# Designing a minibinder for a VWA domain-containing protein

The target was a VWA domain-containing protein from a Chthoniobacterales bacterium.

Target sequence: MPLRSVPVQAALPLNDETYEPRNNTALLDAIGQTIDELGKSLAALPEKDRPGQVIVAILTDGLENASRRYAWTDVADRIKQQTAGYKWTFLFLGANQDAIATAAQLNIAAGNSASYVADAAGSAASHAAFSRKARALRRNSMGIASQEETADAAAPMATILQEEDGKQRKSR

Starting binder sequence: DDARRLKTFLVQFAGIIVIVTFEFDEDGSVRLRSFRTTDPDARFEVEAERDDDDDDPDGVVAISVRLIDPDR

A model of the two together, with the target as the first chain:
């Protein structure tokens, strides 16, 4: 049975020394630590046990203002390395008109980034667009993509998001 | 070539960052591999929903992460 709805309590904080839970956003630290920890975890596996696809989706409703461990260039270099050397896919959805510029600063391709509207419909659209793009990328790399999925794999994320946003706001 | 896949979601909302990693197996089943957050006291609901297309072994999975109101 697929996982439907499972309440979870966080067991481990991201980083106690760098997190301040009020009014601060440590987005660069969160991204950098995620890449380092996931990469270390996968490197500890025998090669045959490593996943064939790694997708990192970054959805943010805020700006960076509190990171103390990772500079913008530290994260951008990691994203470039994981993309080019290990075929990780990074997707970036931001809740402001600067999302594509922010993603570019992080070495995330403009076709893999978009701005979404930060409300219930926009959030639902962002998740649907991410899922749609991720599926298309996977099936295209396996040579089993439909014509629609081949188009989605090539389409800018912003185009897919616009379509999904329209679906979420339909029938008012 | 490897059917095992990882999807990691780094979601920032309301001053909280949530990082959820799902592992997708060859049969299309999904498991929660890891869950981390910058607020260890918050509770979250993780929902994963398979596309009902039985002809596709990979299935499309709708994945959402929601903060649970502690008063509920």
């Amino acid at each position: 049975m697929p996982l439907r709805s499972v309440p979870v309590q966080a067991a481990l904080p991201l980083n106690d020394e760098t997190y301040e839970p009020r009014n601060n956003t440590a987005l660069l630290d969160a991204i950098g630590q995620t890449i380092d920890e996931l990469g270390k975890s996968l490197a500890a596996l025998p090669e045959k046990d490593r996943p064939g696809q790694v997708i990192v989706a970054i959805l943010t409703d805020g700006l960076e203002n509190a990171s103390r461990r990772y500079a913008w260039t530290d994260v951008a270099d990691r994203i470039k390395q994981q993309t080019a050397g290990y075929k990780w896919t990074f997707l970036f959805l931001g809740a402001n008109q600067d999302a594509i510029a922010t993603a570019a600063q992080l070495n995330i391709a403009a076709g893999n980034s978009a701005s979404y509207v930060a409300d219930a419909a926009g959030s639902a659209a962002s998740h649907a667009a991410f899922s749609r793009k991720a599926r298309a990328l996977r099936r295209n790399s396996m040579g089993i993509a439909s014509q629609e999925e081949t188009a989605d794999a090539a389409a800018p994320m912003a185009t897919i998001l616009q379509e999904e946003d329209g679906k979420q706001r339909k029938s008012r | 070539d490897d059917a095992r896949r990882l999807k990691t979601f780094l979601v920032q909302f309301a001053g909280i960052i949530v990082i959820v990693t799902f592992e997708f197996d060859e049969d299309g089943s999904v498991r929660l591999r890891s869950f981390r957050t910058t607020d260890p006291d918050a509770r979250f609901e993780v929902e994963a929903e398979r596309d009902d297309d039985d002809d596709d072994p990979d299935g499309v999975v709708a994945i959402s992460v929601r903060l649970i109101d502690p008063d509920r």

All structures and binding effects described here were predicted by computer, not measured in a laboratory.

## Trial 1: R4L/P40V

The binder's loop residue Arg4 hydrogen-bonded to the target backbone at Asp49 and Gly52, while its Pro40 had no lasting contact. Predicted binding was unchanged, and the starting design remained the reference. Leu4 lost those bonds, Val40 only grazed the target's Pro13, and the binder moved. These contacts do not explain why the loss was tolerated.

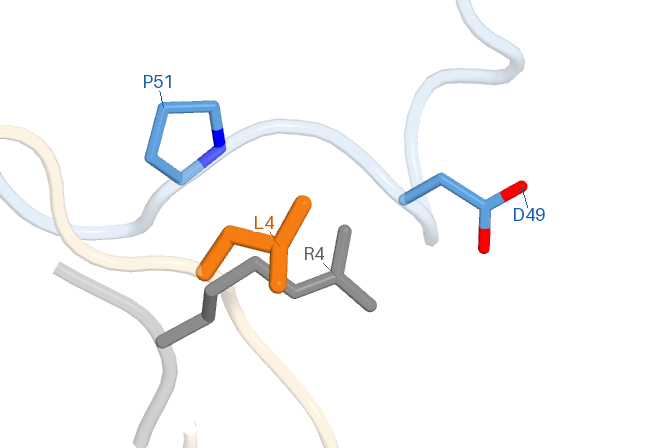
R4L near the target's Asp49 and Pro51, with the old side chain gray, the new one orange and target residues blue. In every panel, a dashed line is a polar contact in that particular model; the discussion ignores those that don't recur across predictions.

## Trial 2: E47R/D58A/V60A

In a binder loop, Asp58 formed salt bridges with the target's Arg138 and Arg139, and Val60 rested against Arg135. Glu47 had no regular partner. The variant ranked lower and could not be placed reliably. Removing two acids and adding an arginine may have been unfavorable for binding this positively charged helix.

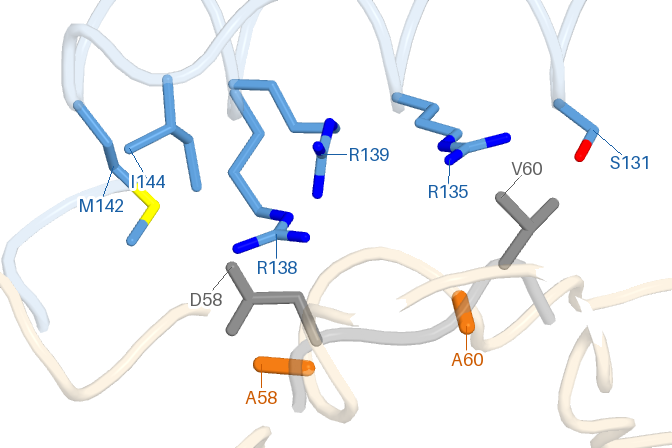
D58A and V60A beside the target's Arg135, Arg138 and Arg139.

## Trial 3: R4Q/L10Y/D58S

Leu10, on the binder's first strand, lay against the target's Ala30, Ile31 and Ile58. Arg4 and Asp58 made the polar contacts described above. Predicted binding was reduced, and no dependable complex emerged. Tyrosine may have been too bulky for the hydrophobic site, though serine also removed Asp58's charge.

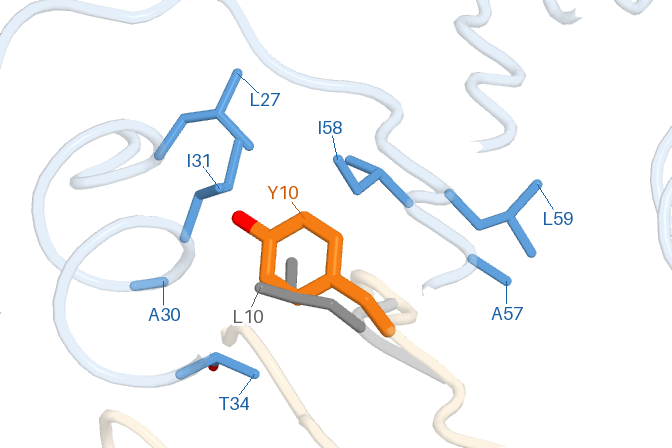
L10Y among the target's Ala30, Ile31, Thr34 and Ile58.

## Trial 4: G15D

The binder's Gly15, in the loop after the first strand, just brushed the target's Asn24. The edit was predicted to be damaging and left the binding mode uncertain. So faint a contact explains little, but the turn may need backbone angles that come most easily to glycine.

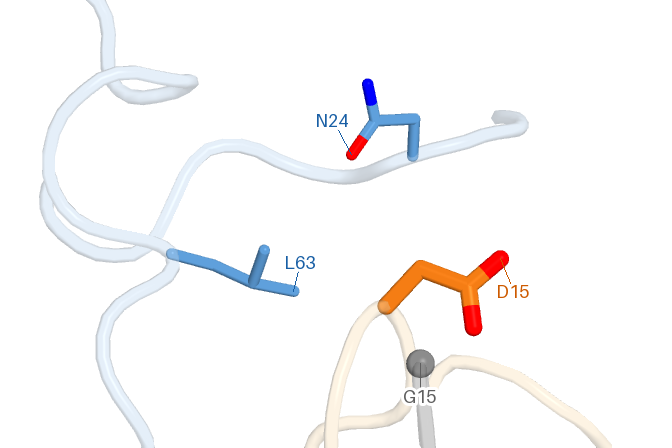
G15D near the target's Asn24 and Leu63.

## Trial 5: T8M/Q12K

The binder's Thr8 and Gln12 paired through their backbones with the target's strand around Ile55 to Asp61. Thr8 also touched Val56, and Gln12 hydrogen-bonded to Thr60. This pair ranked lower, with no trustworthy placement. Methionine lacks threonine's strand-favoring branch, and lysine cannot reproduce an amide's hydrogen bonding, so either could have been responsible.

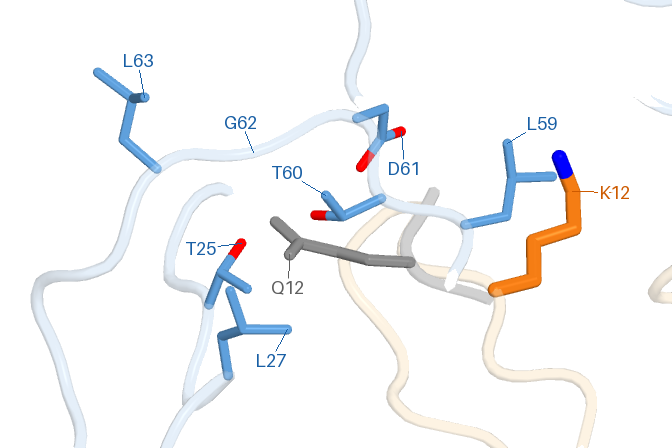
Q12K near the target's Thr25, Thr60 and Asp61.

## Trial 6: V11S/F44P/E45D/E47V

The binder's Val11 touched the target's Leu59. On its fourth strand, Phe44 paired backbones with the target's Val8, Glu45 grazed Pro7, and Glu47 was essentially free. Predicted binding was reduced, and the complex was poorly defined. Proline is a plausible culprit, since it lacks the backbone NH used in strand pairing.

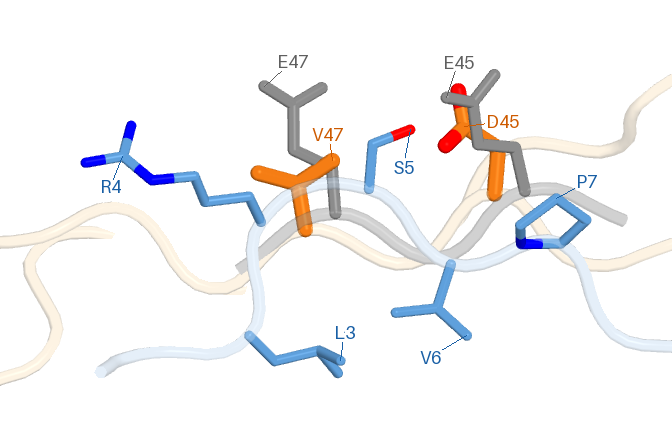
E45D and E47V, overlaid on the reference's pose, beside target residues Leu3 to Pro7.

## Trial 7: L10I

The binder's Leu10 contacted the target's Ala30, Ile31 and Ile58 and paired backbones with Ala57 and Leu59. The edit ranked higher, giving a new reference. Ile10 kept the pairing and exchanged Ala30 for Thr34. The binder resettled, adding contacts that included a hydrogen bond from its Ile63 backbone to the target's His127. Isoleucine probably helped by favoring a strand conformation without adding bulk.

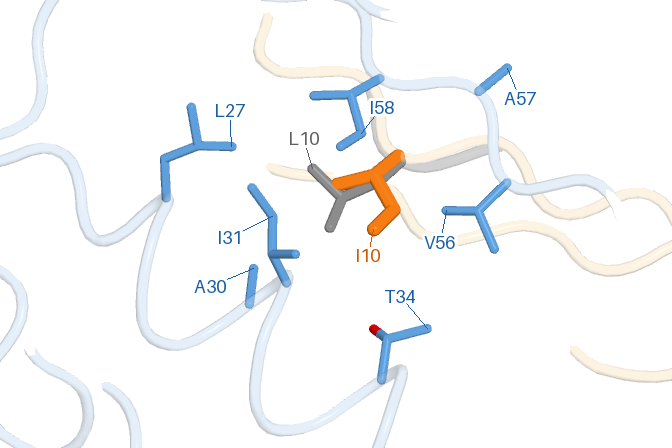
L10I among the target's Ile31, Thr34 and Ile58.

## Trial 8: V60P

The binder's loop residue Val60 by now only skimmed the target's Ser131. Proline was predicted to be advantageous and was carried forward. It made no persistent contact, and as the binder shifted, its Asp56 lost a salt bridge to the target's Arg139. The contacts do not account for the gain, which may have come from a stiffer loop.

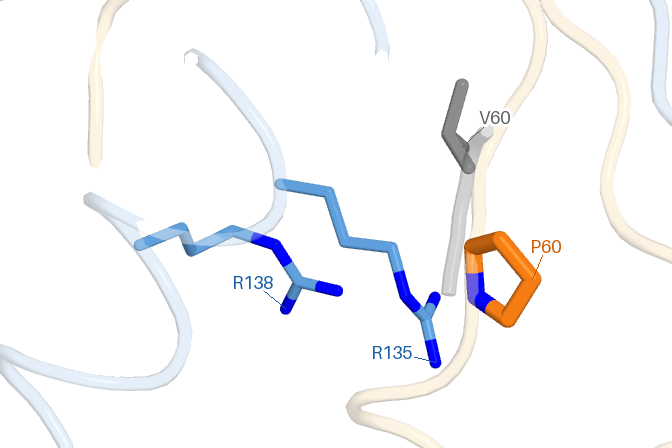
V60P near the target's Arg135 and Arg138.

## Trial 9: R5S/T8V/A14G/D41N

The binder's Arg5 touched the target's Gln53 and sat against the like-charged Arg138. Thr8 touched Val56, the Ala14 backbone bonded to Asp61, and Asp41 had no stable partner. Predicted binding improved, and all four edits entered the reference.

Ser5 kept the Gln53 contact without the repulsion, and the binder's Ala3 backbone gained a hydrogen bond to Arg138. Val8 and Gly14 preserved their predecessors' contacts, while Asn41 stayed free. Charge relief and a more hydrophobic position 8 may both have helped, but neither was tested alone.

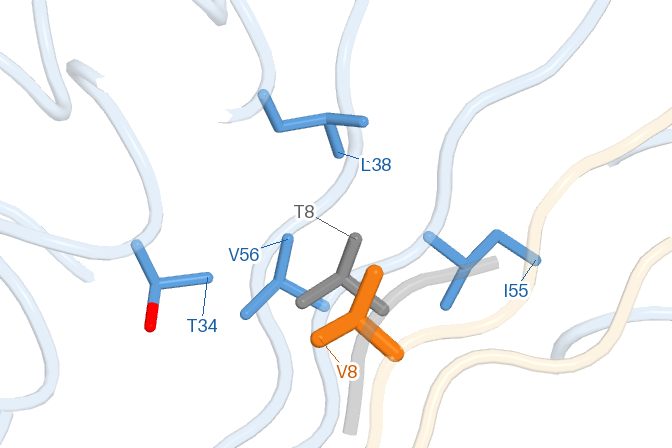
T8V near the target's Thr34, Leu38, Ile55 and Val56.

## Trial 10: K7L/E49D

Lys7, on the binder's first strand, leaned against the target's Ile55, and Glu49 brushed the target's Leu3. The variant ranked higher and became the reference. Leu7 reached both Ile55 and Ala134, while Asp49 made no regular contact. In the adjusted complex, the binder's Ser5 and Phe24 met Arg138, although Ala3 lost its bond there. An uncharged, greasy side chain probably suited a nonpolar patch bordered by arginines.

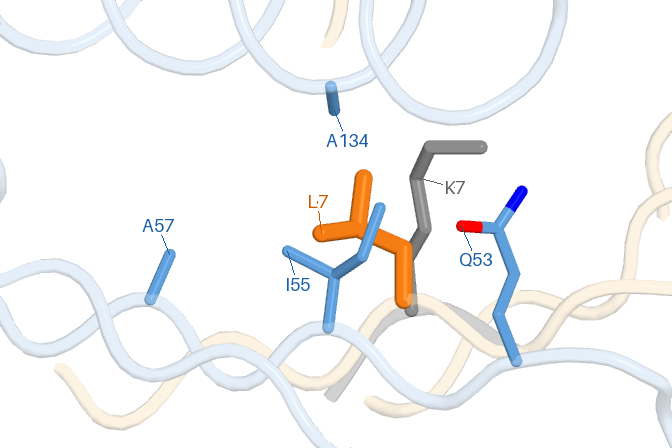
K7L near the target's Ile55, Ala57 and Ala134.

## Trial 11: V8A/L32Y/P40L

The binder's Val8 rested on the target's Val56, Leu32 had no consistent contact, and Pro40 grazed Tyr19. The combination was predicted to be damaging. Ala8 kept the backbone pairing but lost Val56, and Tyr32 and Leu40 made only glancing contacts. The neighboring Leu6 and Leu7 lost the target's Leu42 and Ala134, respectively, suggesting that alanine was too small to seat the strand well.

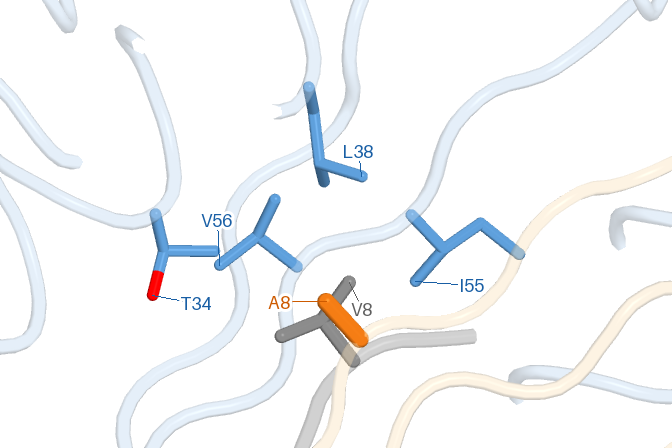
V8A near the target's Leu38, Ile55 and Val56.

## Trial 12: F9M/F35I/S64T

The binder's Phe9 touched the target's Ala57, His127 and Phe130. Phe35, on the third strand, met Leu14, and Ser64, on the fifth, met His127. With these edits predicted binding improved, and the reference was updated.

Met9 lay against Leu59 and Phe130, Ile35 touched the target's Val8, and Thr64 stayed on His127. The binder's Leu7 now reached Phe130 too. Flexible methionine may have left it room, although the two new branched residues could also have steadied their strands.

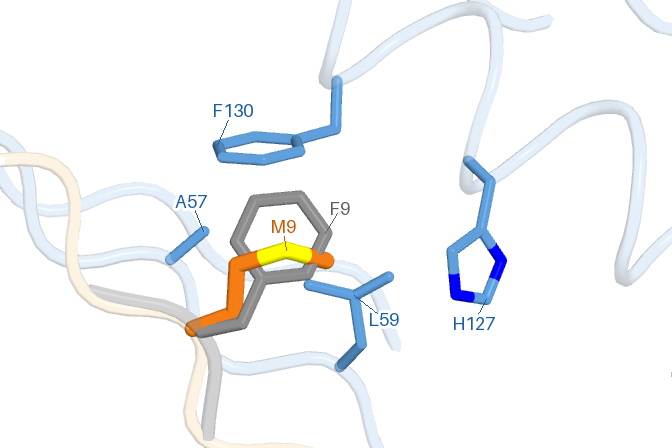
F9M among the target's Ala57, Leu59, His127 and Phe130.

## Trial 13: L7R/V8L/P40I/D49L

The binder's Leu7 contacted the target's Ile55, Phe130 and Ala134, and its Val8 contacted Val56. Pro40 and Asp49 were only loosely engaged. The variant ranked lower. Leu8 added the target's Leu38, Ile40 found Leu12, and Leu49 was free, but Arg7 retained only Ala134. Lost hydrophobic packing and positive charge near the target's arginines may have outweighed the additions.

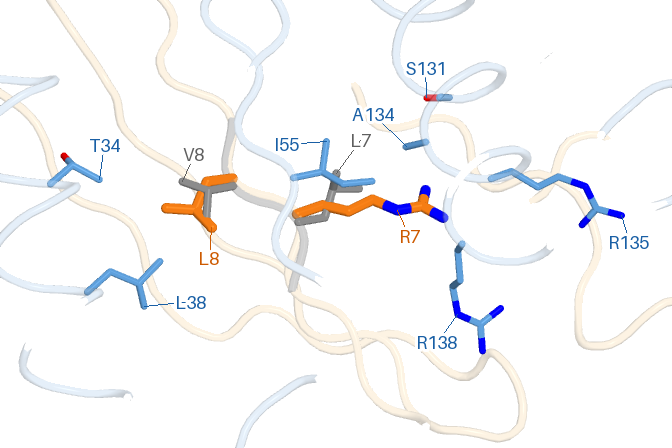
V8L and L7R near the target's Leu38, Ile55, Ala134 and Arg138.

## Trial 14: S5I

Ser5, at the start of the binder's first strand, touched the target's Arg138. Isoleucine here reduced predicted binding. It contacted Gln53 as well as Arg138, but the binder's Asp58 lost its salt bridge to Arg135, and its Gln12 traded Leu27 for Thr25. This polar site seemed to prefer a small side chain.

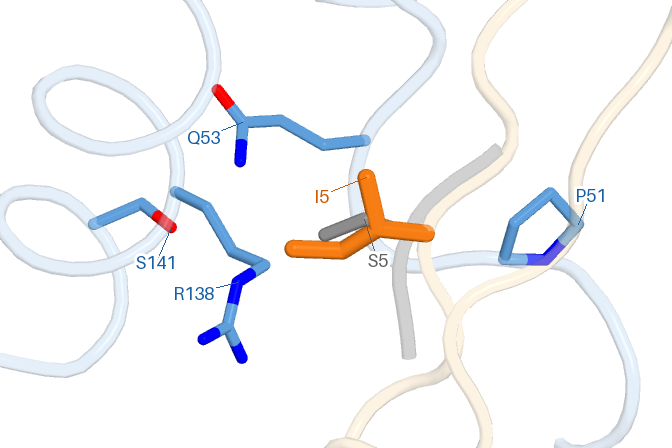
S5I beside the target's Gln53 and Arg138.

## Trial 15: F13V

Phe13, at the end of the binder's first strand, made only faint contact with the target's Asp61. The edit was predicted to be damaging. Valine was similarly peripheral, yet binder Val11 lost the target's Leu59, Glu47 lost Arg4, and Asp58 lost its bridge to Arg135. The ring may have supported the binder's own shape.

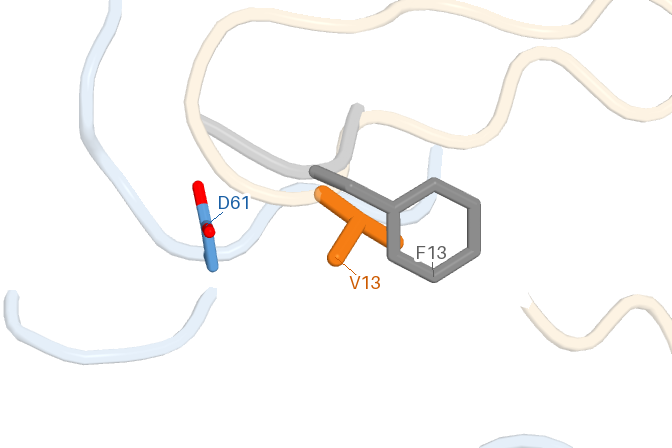
F13V near the target's Asp61.

## Trial 16: A3K/F24L/E26R/I68N

The binder's Ala3 and Glu26 both grazed the target's Met142, Phe24 lay against Arg138, and Ile68 touched Pro7. This set ranked lower. Lys3 bonded to the target's Glu47 backbone, Arg26 engaged Arg138 and Met142, and Leu24 kept Arg138. However, Asn68 let go of Pro7, and the bridge from Asp58 to the target's Arg135 disappeared. Extra positive charge near the basic helix may have offset the new contacts.

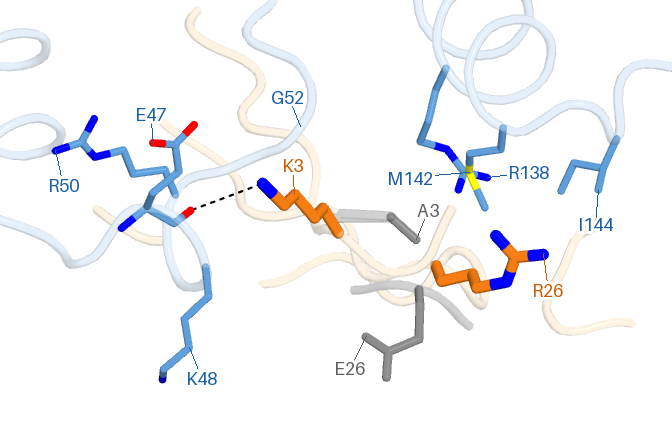
A3K and E26R near the target's Glu47, Gly52, Arg138 and Met142.

## The final design

The design from trial 12 was the best overall. It ranked far higher than the start and had a confidently predicted interface. It carried R5S/K7L/T8V/F9M/L10I/A14G/F35I/D41N/E49D/V60P/S64T.

Final binder sequence: DDARSLLVMIVQFGGIIVIVTFEFDEDGSVRLRSIRTTDPNARFEVEADRDDDDDDPDGPVAITVRLIDPDR

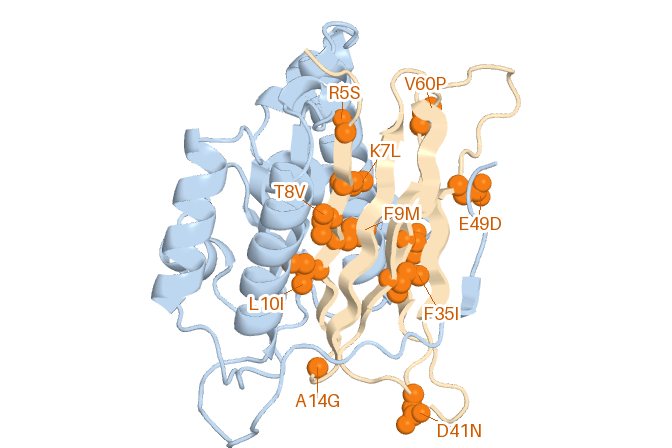
The final complex, with the target pale blue, the binder pale orange and side chains that differ from the start as orange spheres.

## What the target wants

The predictions favored a binder whose first strand paired with the target from Gln53 to Asp61, with hydrophobic side chains on both faces. On one face, Leu6, Val8 and Ile10 met the target's Leu38 and Leu42, Val56, and Ile31 and Ile58, respectively. On the other, Leu7, Met9 and Val11 covered Ile55, Leu59, Phe130 and Ala134. Gln12 added hydrogen bonds at the far end, and the binder's fourth strand paired with the target's Leu3 to Val8.

Near the target's Arg135, Arg138 and Arg139, the favored binder had an acid at position 58, proline at 60 and a small neutral residue at 5. Single edits supported Ile10, Pro60, Ser5, Phe13 and Gly15, while the other preferences were inferred from combinations.

The predictions argued against positive charge facing those arginines, an aromatic ring at position 10, a side chain smaller or longer than valine at 8, and proline within a pairing strand. Extra contacts alone did not ensure better predicted binding.